# A nanobody against the helix and strand surface of HypA

The nanobody covered a patch of HypA where a helix lay beside a strand, offering both nonpolar side chains and a backbone available for hydrogen bonding. This hydrogenase maturation factor came from the Bacteroidota/Chlorobiota group.

Target sequence: MHELSIVLNIIDIAESEAVKAGAVAVKRIELDIGKLSTVEPMAFDFAWKQAVRSTMLEHAERVTNYVSGKGRCTECGTVFGMNELYDPCPACGSFLSEVIEGRELQVKSINIDS

Starting nanobody: DVQLVESGGGLVQPGGSLRLSCAASGFTFEDYNMGWFRQAPGKEREFIGTILNEFYLIWYAVSEKGRFTISRDNSKNTLYLQMNSLRPEDTAVYYCARASGGRRSLDFDYWGQGTLVTVSS

Structure prediction before any mutation:
């Protein structure tokens, strides 16, 4: 159920910004969600559709960008694509890496037309 | 006593980078949404962005520029602002802020003393 909690937090952010701008509705919202995050896309879509009812986002266009994983090996410095956390470095086999992309969870933009 | 202490400000040339830190004490840091503000001379305080305690969800009010990154380390009770490709218009006092607790937590009601960033060519 953490997808619902995430969705509710996104709605709270967007409504707060719309109220500050004196708007009555949000027109468009763009999200970045990393593929290495714990967010499951279908569960997120379901939670979103239910949660936006009777909110300022009920009729908003939602664009969700799923960001591919990318890591940097801490042993040899190779940058590589990651499909799962702790994928081994393809150059040296090390499991020690820094995730540099794919953990995003952010609101990228909110479009308000008051 | 709630304390938010910003550091890492200074003089930097255009195109440079700075990492600001905000050391938090006097409250359970991991339970609060945190944010960054700035105030340029003669201007109103400007909201930069927030990072929530839940799932570290981030909103960048100025993220359209792509130059700033907010992060937090709950083990160190520290909030960060990485600023890249700095410009003279980024010259301001930068403030760490704590949201009022819980739900509806984009209402910031506590700010630190600020750290001055000067971008000078």
């Amino acid at each position: 159920m953490h997808e619902l909690s995430i969705v509710l937090n996104i709605i709270d952010i967007a409504e707060s910004e719309a109220v500050k701008a004196g708007a009555v509705a949000v027109k468009r919202i763009e999200l970045d969600i990393g593929k290495l995050s714990t967010v499951e896309p279908m569960a997120f879509d379901f939670a979103w559709k239910q949660a936006v009812r009777s909110t300022m986002l009920e009729h908003a266009e939602r664009v969700t960008n799923y960001v591919s994983g990318k890591g940097r090996c801490t042993e040899c410095g190779t940058v590589f694509g990651m499909n799962e956390l702790y994928d081994p470095c393809p150059a040296c086999g090390s499991f020690l890496s820094e995730v540099i992309e794919g953990r995003e969870l952010q609101v990228k933009s909110i479009n308000i037309d008051s | 006593d709630v304390q938010l202490v910003e550091s890492g400000g200074g003089l930097v040339q255009p195109g440079g980078s700075l990492r600001l830190s905000c050391a938090a004490s006097g409250f359970t840091f991991e339970d609060y949404n945190m944010g960054w503000f700035r105030q340029a001379p003669g201007k109103e305080r400007e909201f930069i962005g927030t990072i929530l305690n839940e799932f570290y969800l981030i909103w960048y009010a100025v993220s359209e520029k792509g130059r700033f990154t907010i992060s937090r380390d709950n083990s160190k009770n520290t909030l960060y602002l990485q600023m890249n490709s700095l410009r003279p218009e980024d010259t301001a006092v930068y403030y760490c802020a704590r949201a009022s607790g819980g739900r509806r937590s984009l209402d910031f009601d506590y700010w630190g003393q600020g750290t001055l960033v000067t971008v000078s060519s």

All structures and outcomes here were predicted by computer, and none was measured. Residues were numbered sequentially along each chain, without an antibody scheme, and those not marked as the target's belonged to the nanobody. Each mutant was made from the best design so far, called the working design.

## The loops facing the helix

The first mutant combined E54S and F55L in CDR2 with L106M in CDR3. E54 had hydrogen bonded to target N9, F55 had rested on target H2 and I6, and L106 on target I13. It was flagged as probably much looser than the working design. No reliable binding position emerged, and any of the three changes could have been responsible.

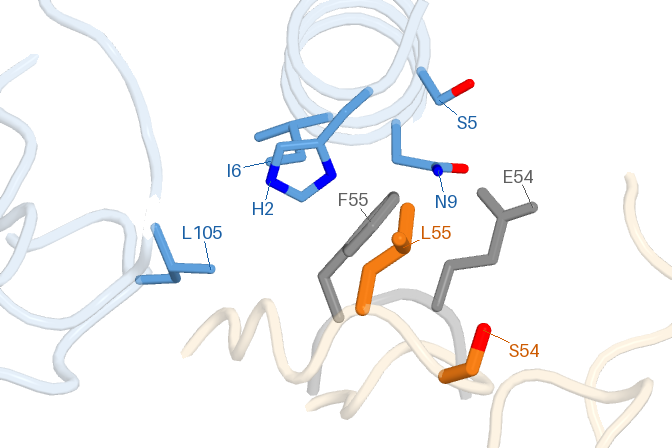
F55L and E54S near target H2, I6 and N9, with old side chains gray, new ones orange and target residues blue. The close-ups each come from a single predicted structure, whose polar contacts are dashed; only those that persist from model to model count as bonds in the text.

L52D, L57S and L106W replaced three leucines that touched target I13. L52 had also met target N9, and L57 target N9, I10, L105 and Q106. The variant was modelled as a severely compromised binder, with no settled placement. Polar groups at 52 and 57 plausibly suited this greasy patch poorly, though the bulky tryptophan could also have interfered.

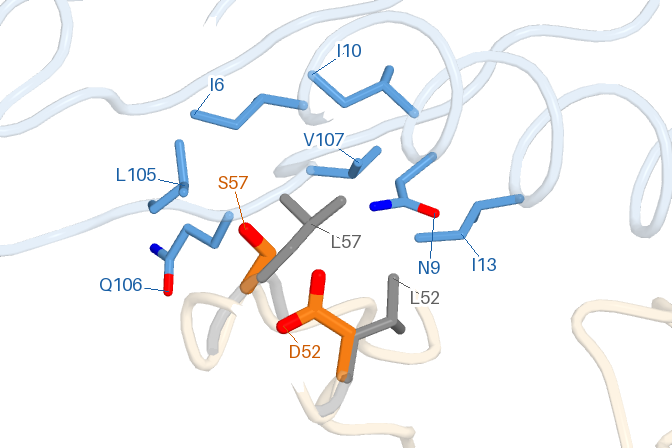
L57S and L52D, overlaid on the earlier pose, near target N9, I10 and I13.

R104K alone changed an arginine that only grazed target D12. Versus the working design, it was predicted to be much the weaker binder, and its position was uncertain. Lysine kept the positive charge, and so faint a contact did not explain the loss.

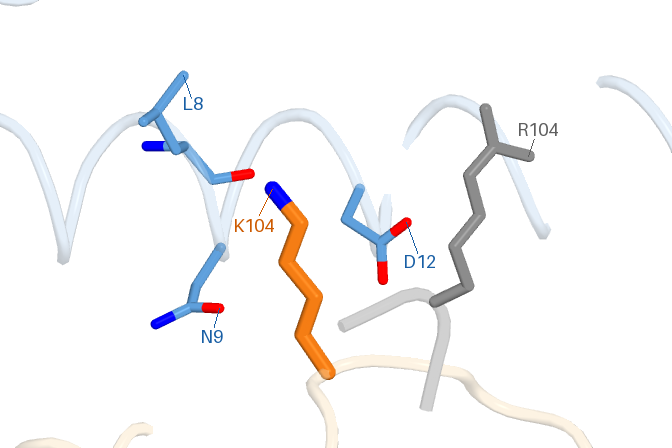
R104K, overlaid on the earlier pose, near target L8, N9 and D12.

L57Y, R104K and L106Y joined that lysine with tyrosines in place of two leucines that lay against target I13. The prediction flagged far looser binding and gave no dependable complex. The rings may have crowded the surface, but R104K had already caused a large loss by itself.

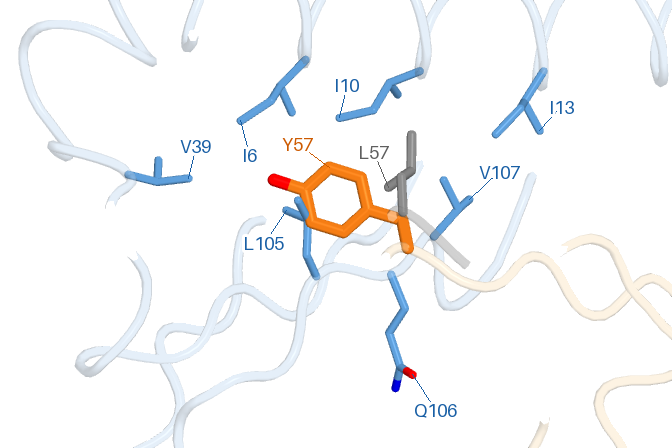
L57Y, overlaid on the earlier pose, among target I10, I13, L105 and V107.

## Between helix and strand

W59E replaced a tryptophan that spanned target I13 and E17 on the helix and target V107 and I110 on the strand. In the model it behaved as a badly impaired binder that could not be placed reliably. Glutamate probably lost a broad nonpolar contact while bringing a like charge toward target E17.

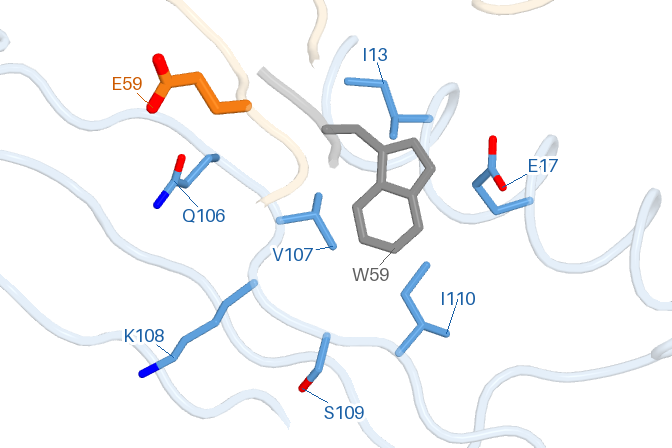
W59E beside target I13, E17, V107 and I110.

L52I, I58L and R104G came together. L52 had touched target N9 and I13, R104 had brushed target D12, and the backbone of I58 had hydrogen bonded to that of target L105 and V107. Against the working design, weaker binding was expected. The geometry was unresolved, and the cause could not be traced to one substitution.

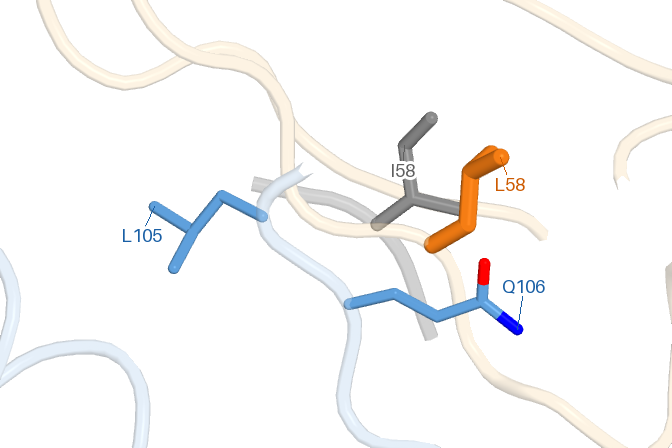
I58L beside target L105 and Q106.

## Along the helix

F55Y added a hydroxyl to the ring lying on target H2 and I6. Its predicted binding was about indistinguishable from that of the working design, and it was not kept. Tyrosine touched the same two residues, suggesting that the shared ring did the work in this setting.

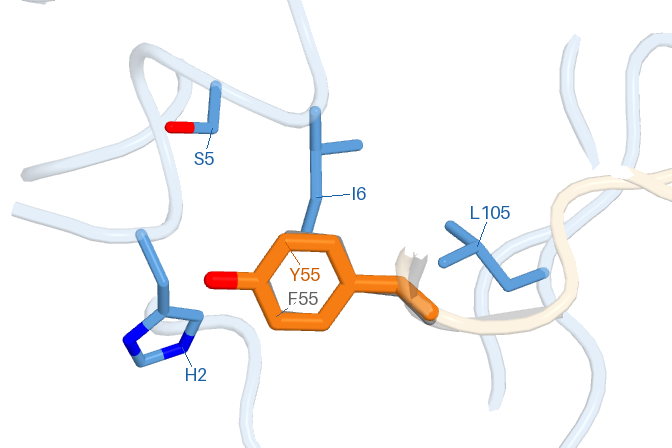
F55Y beside target H2, S5 and I6.

L52I, N53G and S105P altered the leucine on target N9 and I13, plus two residues without lasting target contacts. The variant was computed to be a poorer binder. It had no trustworthy placement, so a change in side-chain fit could not be separated from a change in loop shape.

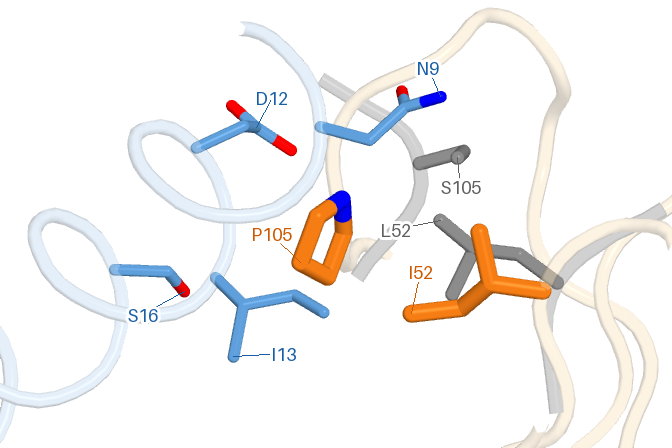
L52I and S105P, overlaid on the earlier pose, near target N9, D12, I13 and S16.

Next came Y56E, W59M and L106I. Y56 had skimmed target L105, W59 had bridged the helix and strand, and L106 had leaned on target I13. Compared with the working design, this was predicted to be the weaker binder, with no clear docking position. Methionine may have covered less surface than tryptophan, although its effect was not isolated.

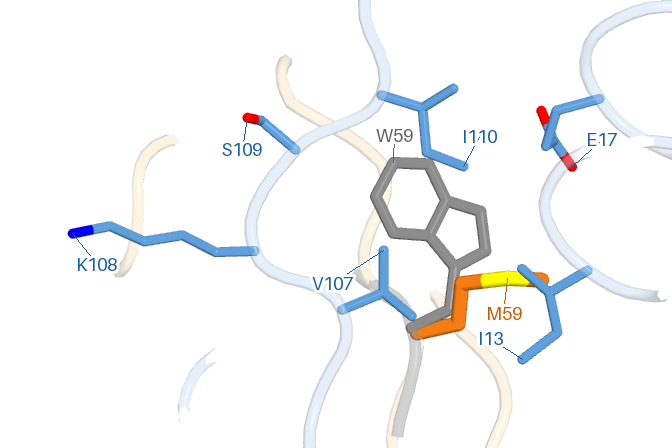
W59M, overlaid on the earlier pose, near target I13, E17, V107 and I110.

L52K and R104K put lysines in place of the leucine on target N9 and I13 and the arginine near target D12. The pair was flagged as probably far looser, and its contacts were uncertain. A charge beside target I13 could be costly, but R104K alone might have accounted for the result.

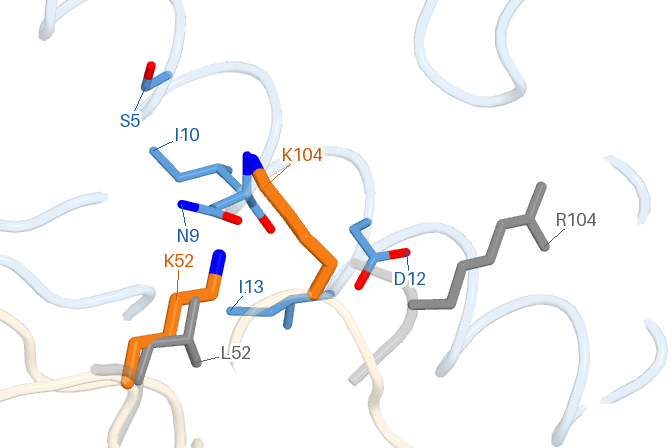
L52K and R104K, overlaid on the earlier pose, near target N9, D12 and I13.

## The strand edge

I58K and R104Y changed the residue paired with the target strand and the arginine that grazed target D12. This variant behaved computationally as a greatly weakened binder. With no credible structure of the complex, the roles of the added charge and the lost arginine remained unknown.

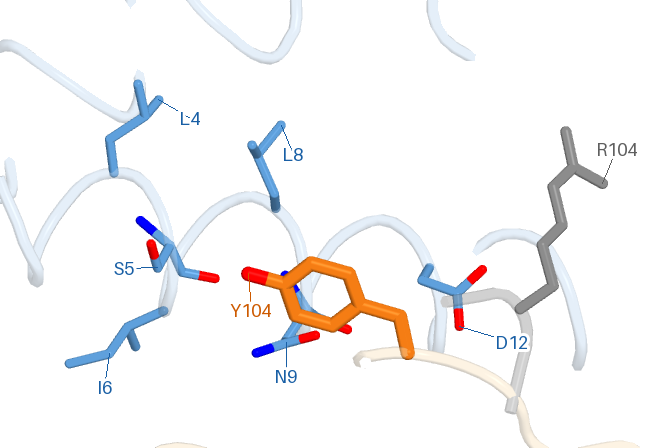
R104Y, overlaid on the earlier pose, near target L8, N9 and D12.

Y56G and I58L removed a ring that scarcely reached target L105 and reshaped the side chain of the strand-pairing residue. Versus the working design, the variant was predicted to be much the stronger binder, and it became the new working design.

L58 kept the backbone hydrogen bonds to target L105 and V107 and now also packed against target Q106, as did framework residue Y60. Leucine branches farther from the backbone than isoleucine, while glycine permits backbone angles that other residues resist. Together they may have seated CDR2 better along the strand, but neither was tested alone.

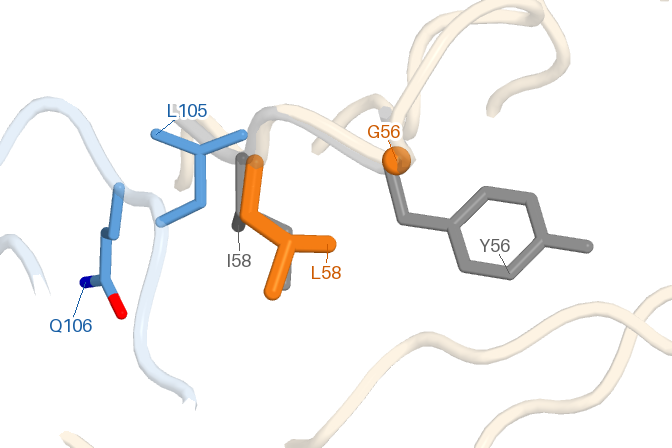
I58L and Y56G beside target L105 and Q106.

## The start and middle of the helix

F55Y was tried on this new background, where F55 still lay on target H2 and I6. It was flagged as probably tighter and was carried forward. Y55 retained both contacts and added target S5, a small polar residue compatible with a hydroxyl-bearing ring. Since the same substitution had been neutral earlier, the changes at 56 and 58 had probably altered how the ring met the helix.

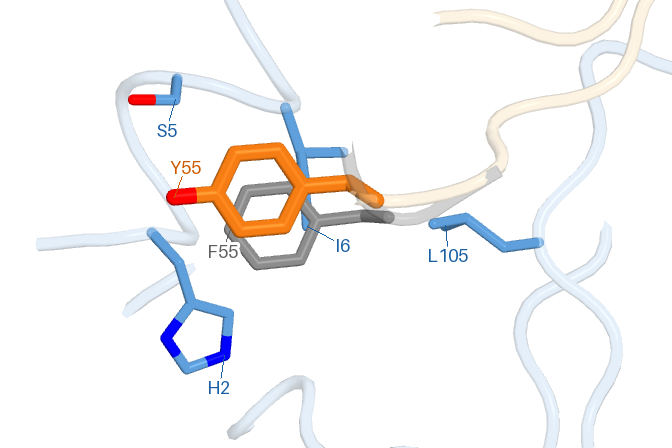
F55Y near target H2, S5, I6 and L105.

L52I alone moved the branch point of the side chain touching target N9 and I13. The variant was modelled as a compromised binder. I52 still met target N9 but no longer packed against target I13, suggesting that shape mattered here even when size and nonpolar character were preserved.

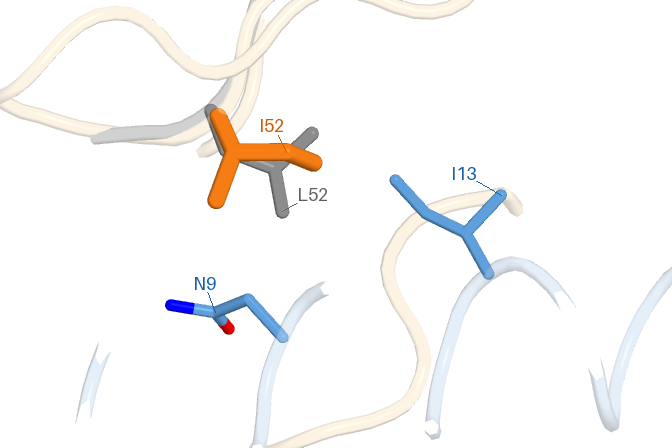
L52I beside target N9 and I13.

L52I was then combined with R104K and S105P. In the working design, L52 touched target N9 and I13, R104 now lay against target D12 and formed a salt bridge with it, and S105 had no regular partner. Relative to that design, the mutant was expected to bind more weakly.

This time I52 touched only target I13, and K104 lost its hold on target D12. P105 gained target D12 and I13, and L106 gained target S16, but these additions apparently did not offset the losses.

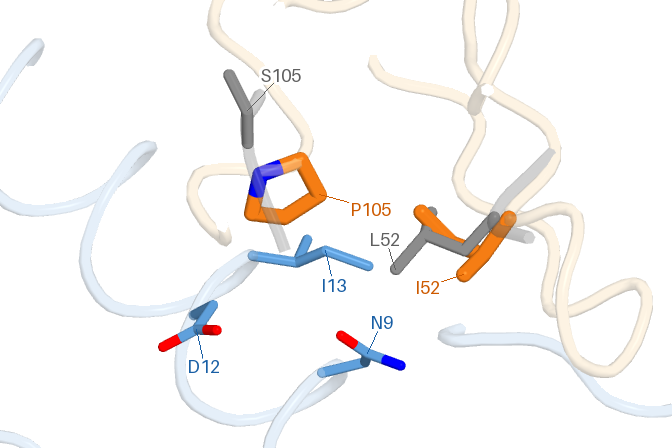
L52I and S105P near target N9, D12 and I13.

## The span of CDR2

Y55W and L58Y enlarged the ring on target H2, S5 and I6 and the strand-pairing residue against target Q106. The prediction flagged much looser binding and left the nanobody's position in doubt. One or both rings may have been too large for their sites.

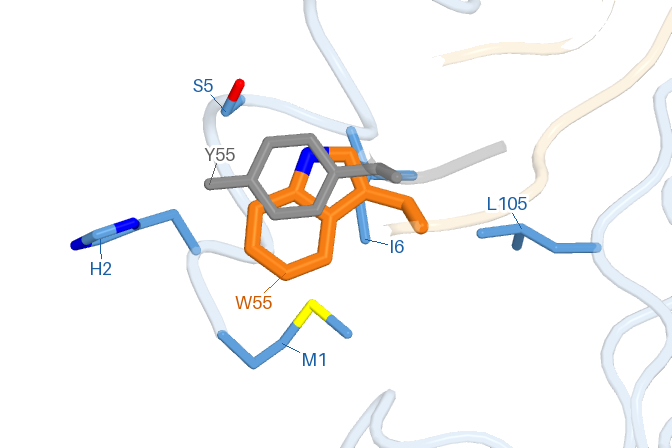
Y55W near target H2, S5 and I6.

L52V, L58K and R104Y changed, respectively, the contact with target N9 and I13, the contact with target Q106, and the salt bridge to target D12. In the model, the variant behaved as a far poorer binder.

V52 reached only target N9, and Y104 lay against target N9 and D12 without a salt bridge. K58 preserved both the backbone bonds and the contact with target Q106. The visible losses thus pointed toward 52 and 104, without excluding a cost from the lysine.

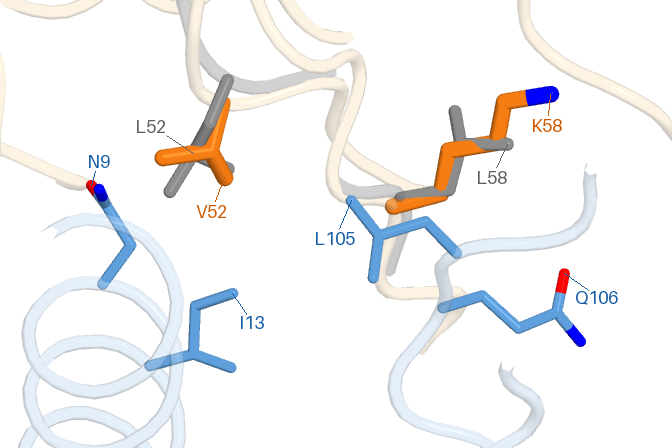
L58K and L52V near target N9, I13, L105 and Q106.

## CDR3 and its surroundings

N53G, A99G and S105P changed residues with little direct involvement: N53 had just brushed target N9, and the other two had made no consistent contact. Versus the working design, this was predicted to be the stronger binder, and all three substitutions were kept.

P105 rested on target D12 and S16, and L57 gained target V107. G53 remained marginal, and G99 had no steady partner. Proline may have braced the loop while the glycines eased its fit, but their shares were unknown. N53G and S105P had earlier fared worse alongside L52I, so context probably mattered.

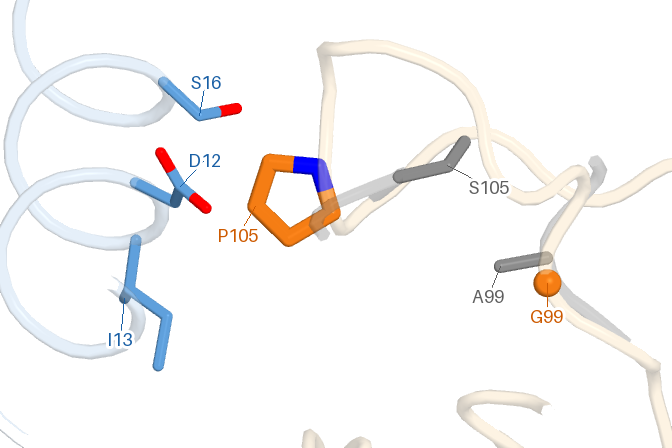
S105P and A99G, with target D12, I13 and S16.

F108Y added a hydroxyl to a CDR3 ring that had no persistent contact with the target. It was flagged as probably much looser than the working design, and no convincing complex formed in the model. Interface contacts did not explain this, though the hydroxyl may have disturbed packing within the nanobody.

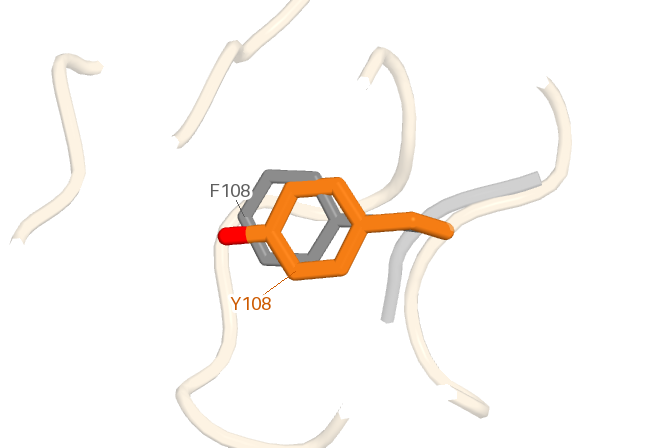
F108Y, overlaid on the earlier pose, with no target residue near enough to be drawn.

## The interface as a whole

The best design overall carried N53G, F55Y, Y56G, I58L, A99G and S105P, and was predicted to bind far better than the starting nanobody.

Final sequence: DVQLVESGGGLVQPGGSLRLSCAASGFTFEDYNMGWFRQAPGKEREFIGTILGEYGLLWYAVSEKGRFTISRDNSKNTLYLQMNSLRPEDTAVYYCARGSGGRRPLDFDYWGQGTLVTVSS

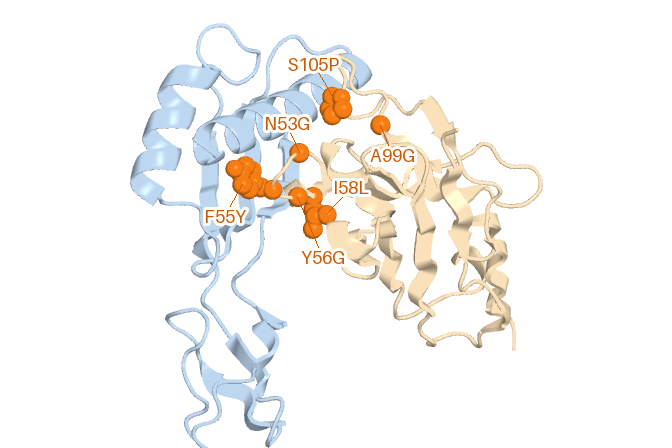
The final complex, with the target pale blue, the nanobody pale orange and side chains that differ from the start as orange spheres.

The predictions favored an interface carried mainly by CDR2. Leucine at 58 paired its backbone with target L105 and V107 and joined Y60 against target Q106. Leucines at 52 and 57 covered target I13, with L57 reaching across both helix and strand. Tryptophan at 59 supplied a second broad bridge and, in the final model, a hydrogen bond to target E17.

Around this core, the predictions favored tyrosine at 55 on target H2 and I6, once G56 and L58 were present. They also favored proline at 105 against target D12 and S16, in company with glycines at 53 and 99. Arginine at 104 and phenylalanine at 108 were best retained, although neither was among the final design's main contacts.

The clearest things to avoid were an acid at 59 and the seemingly mild L52I, R104K and F108Y, each of which lowered predicted binding by itself. Charged or polar replacements at 52, 57 and 58, and larger rings at 55, 57, 58 and 106, were also disfavored, though they were only ever tested in combinations.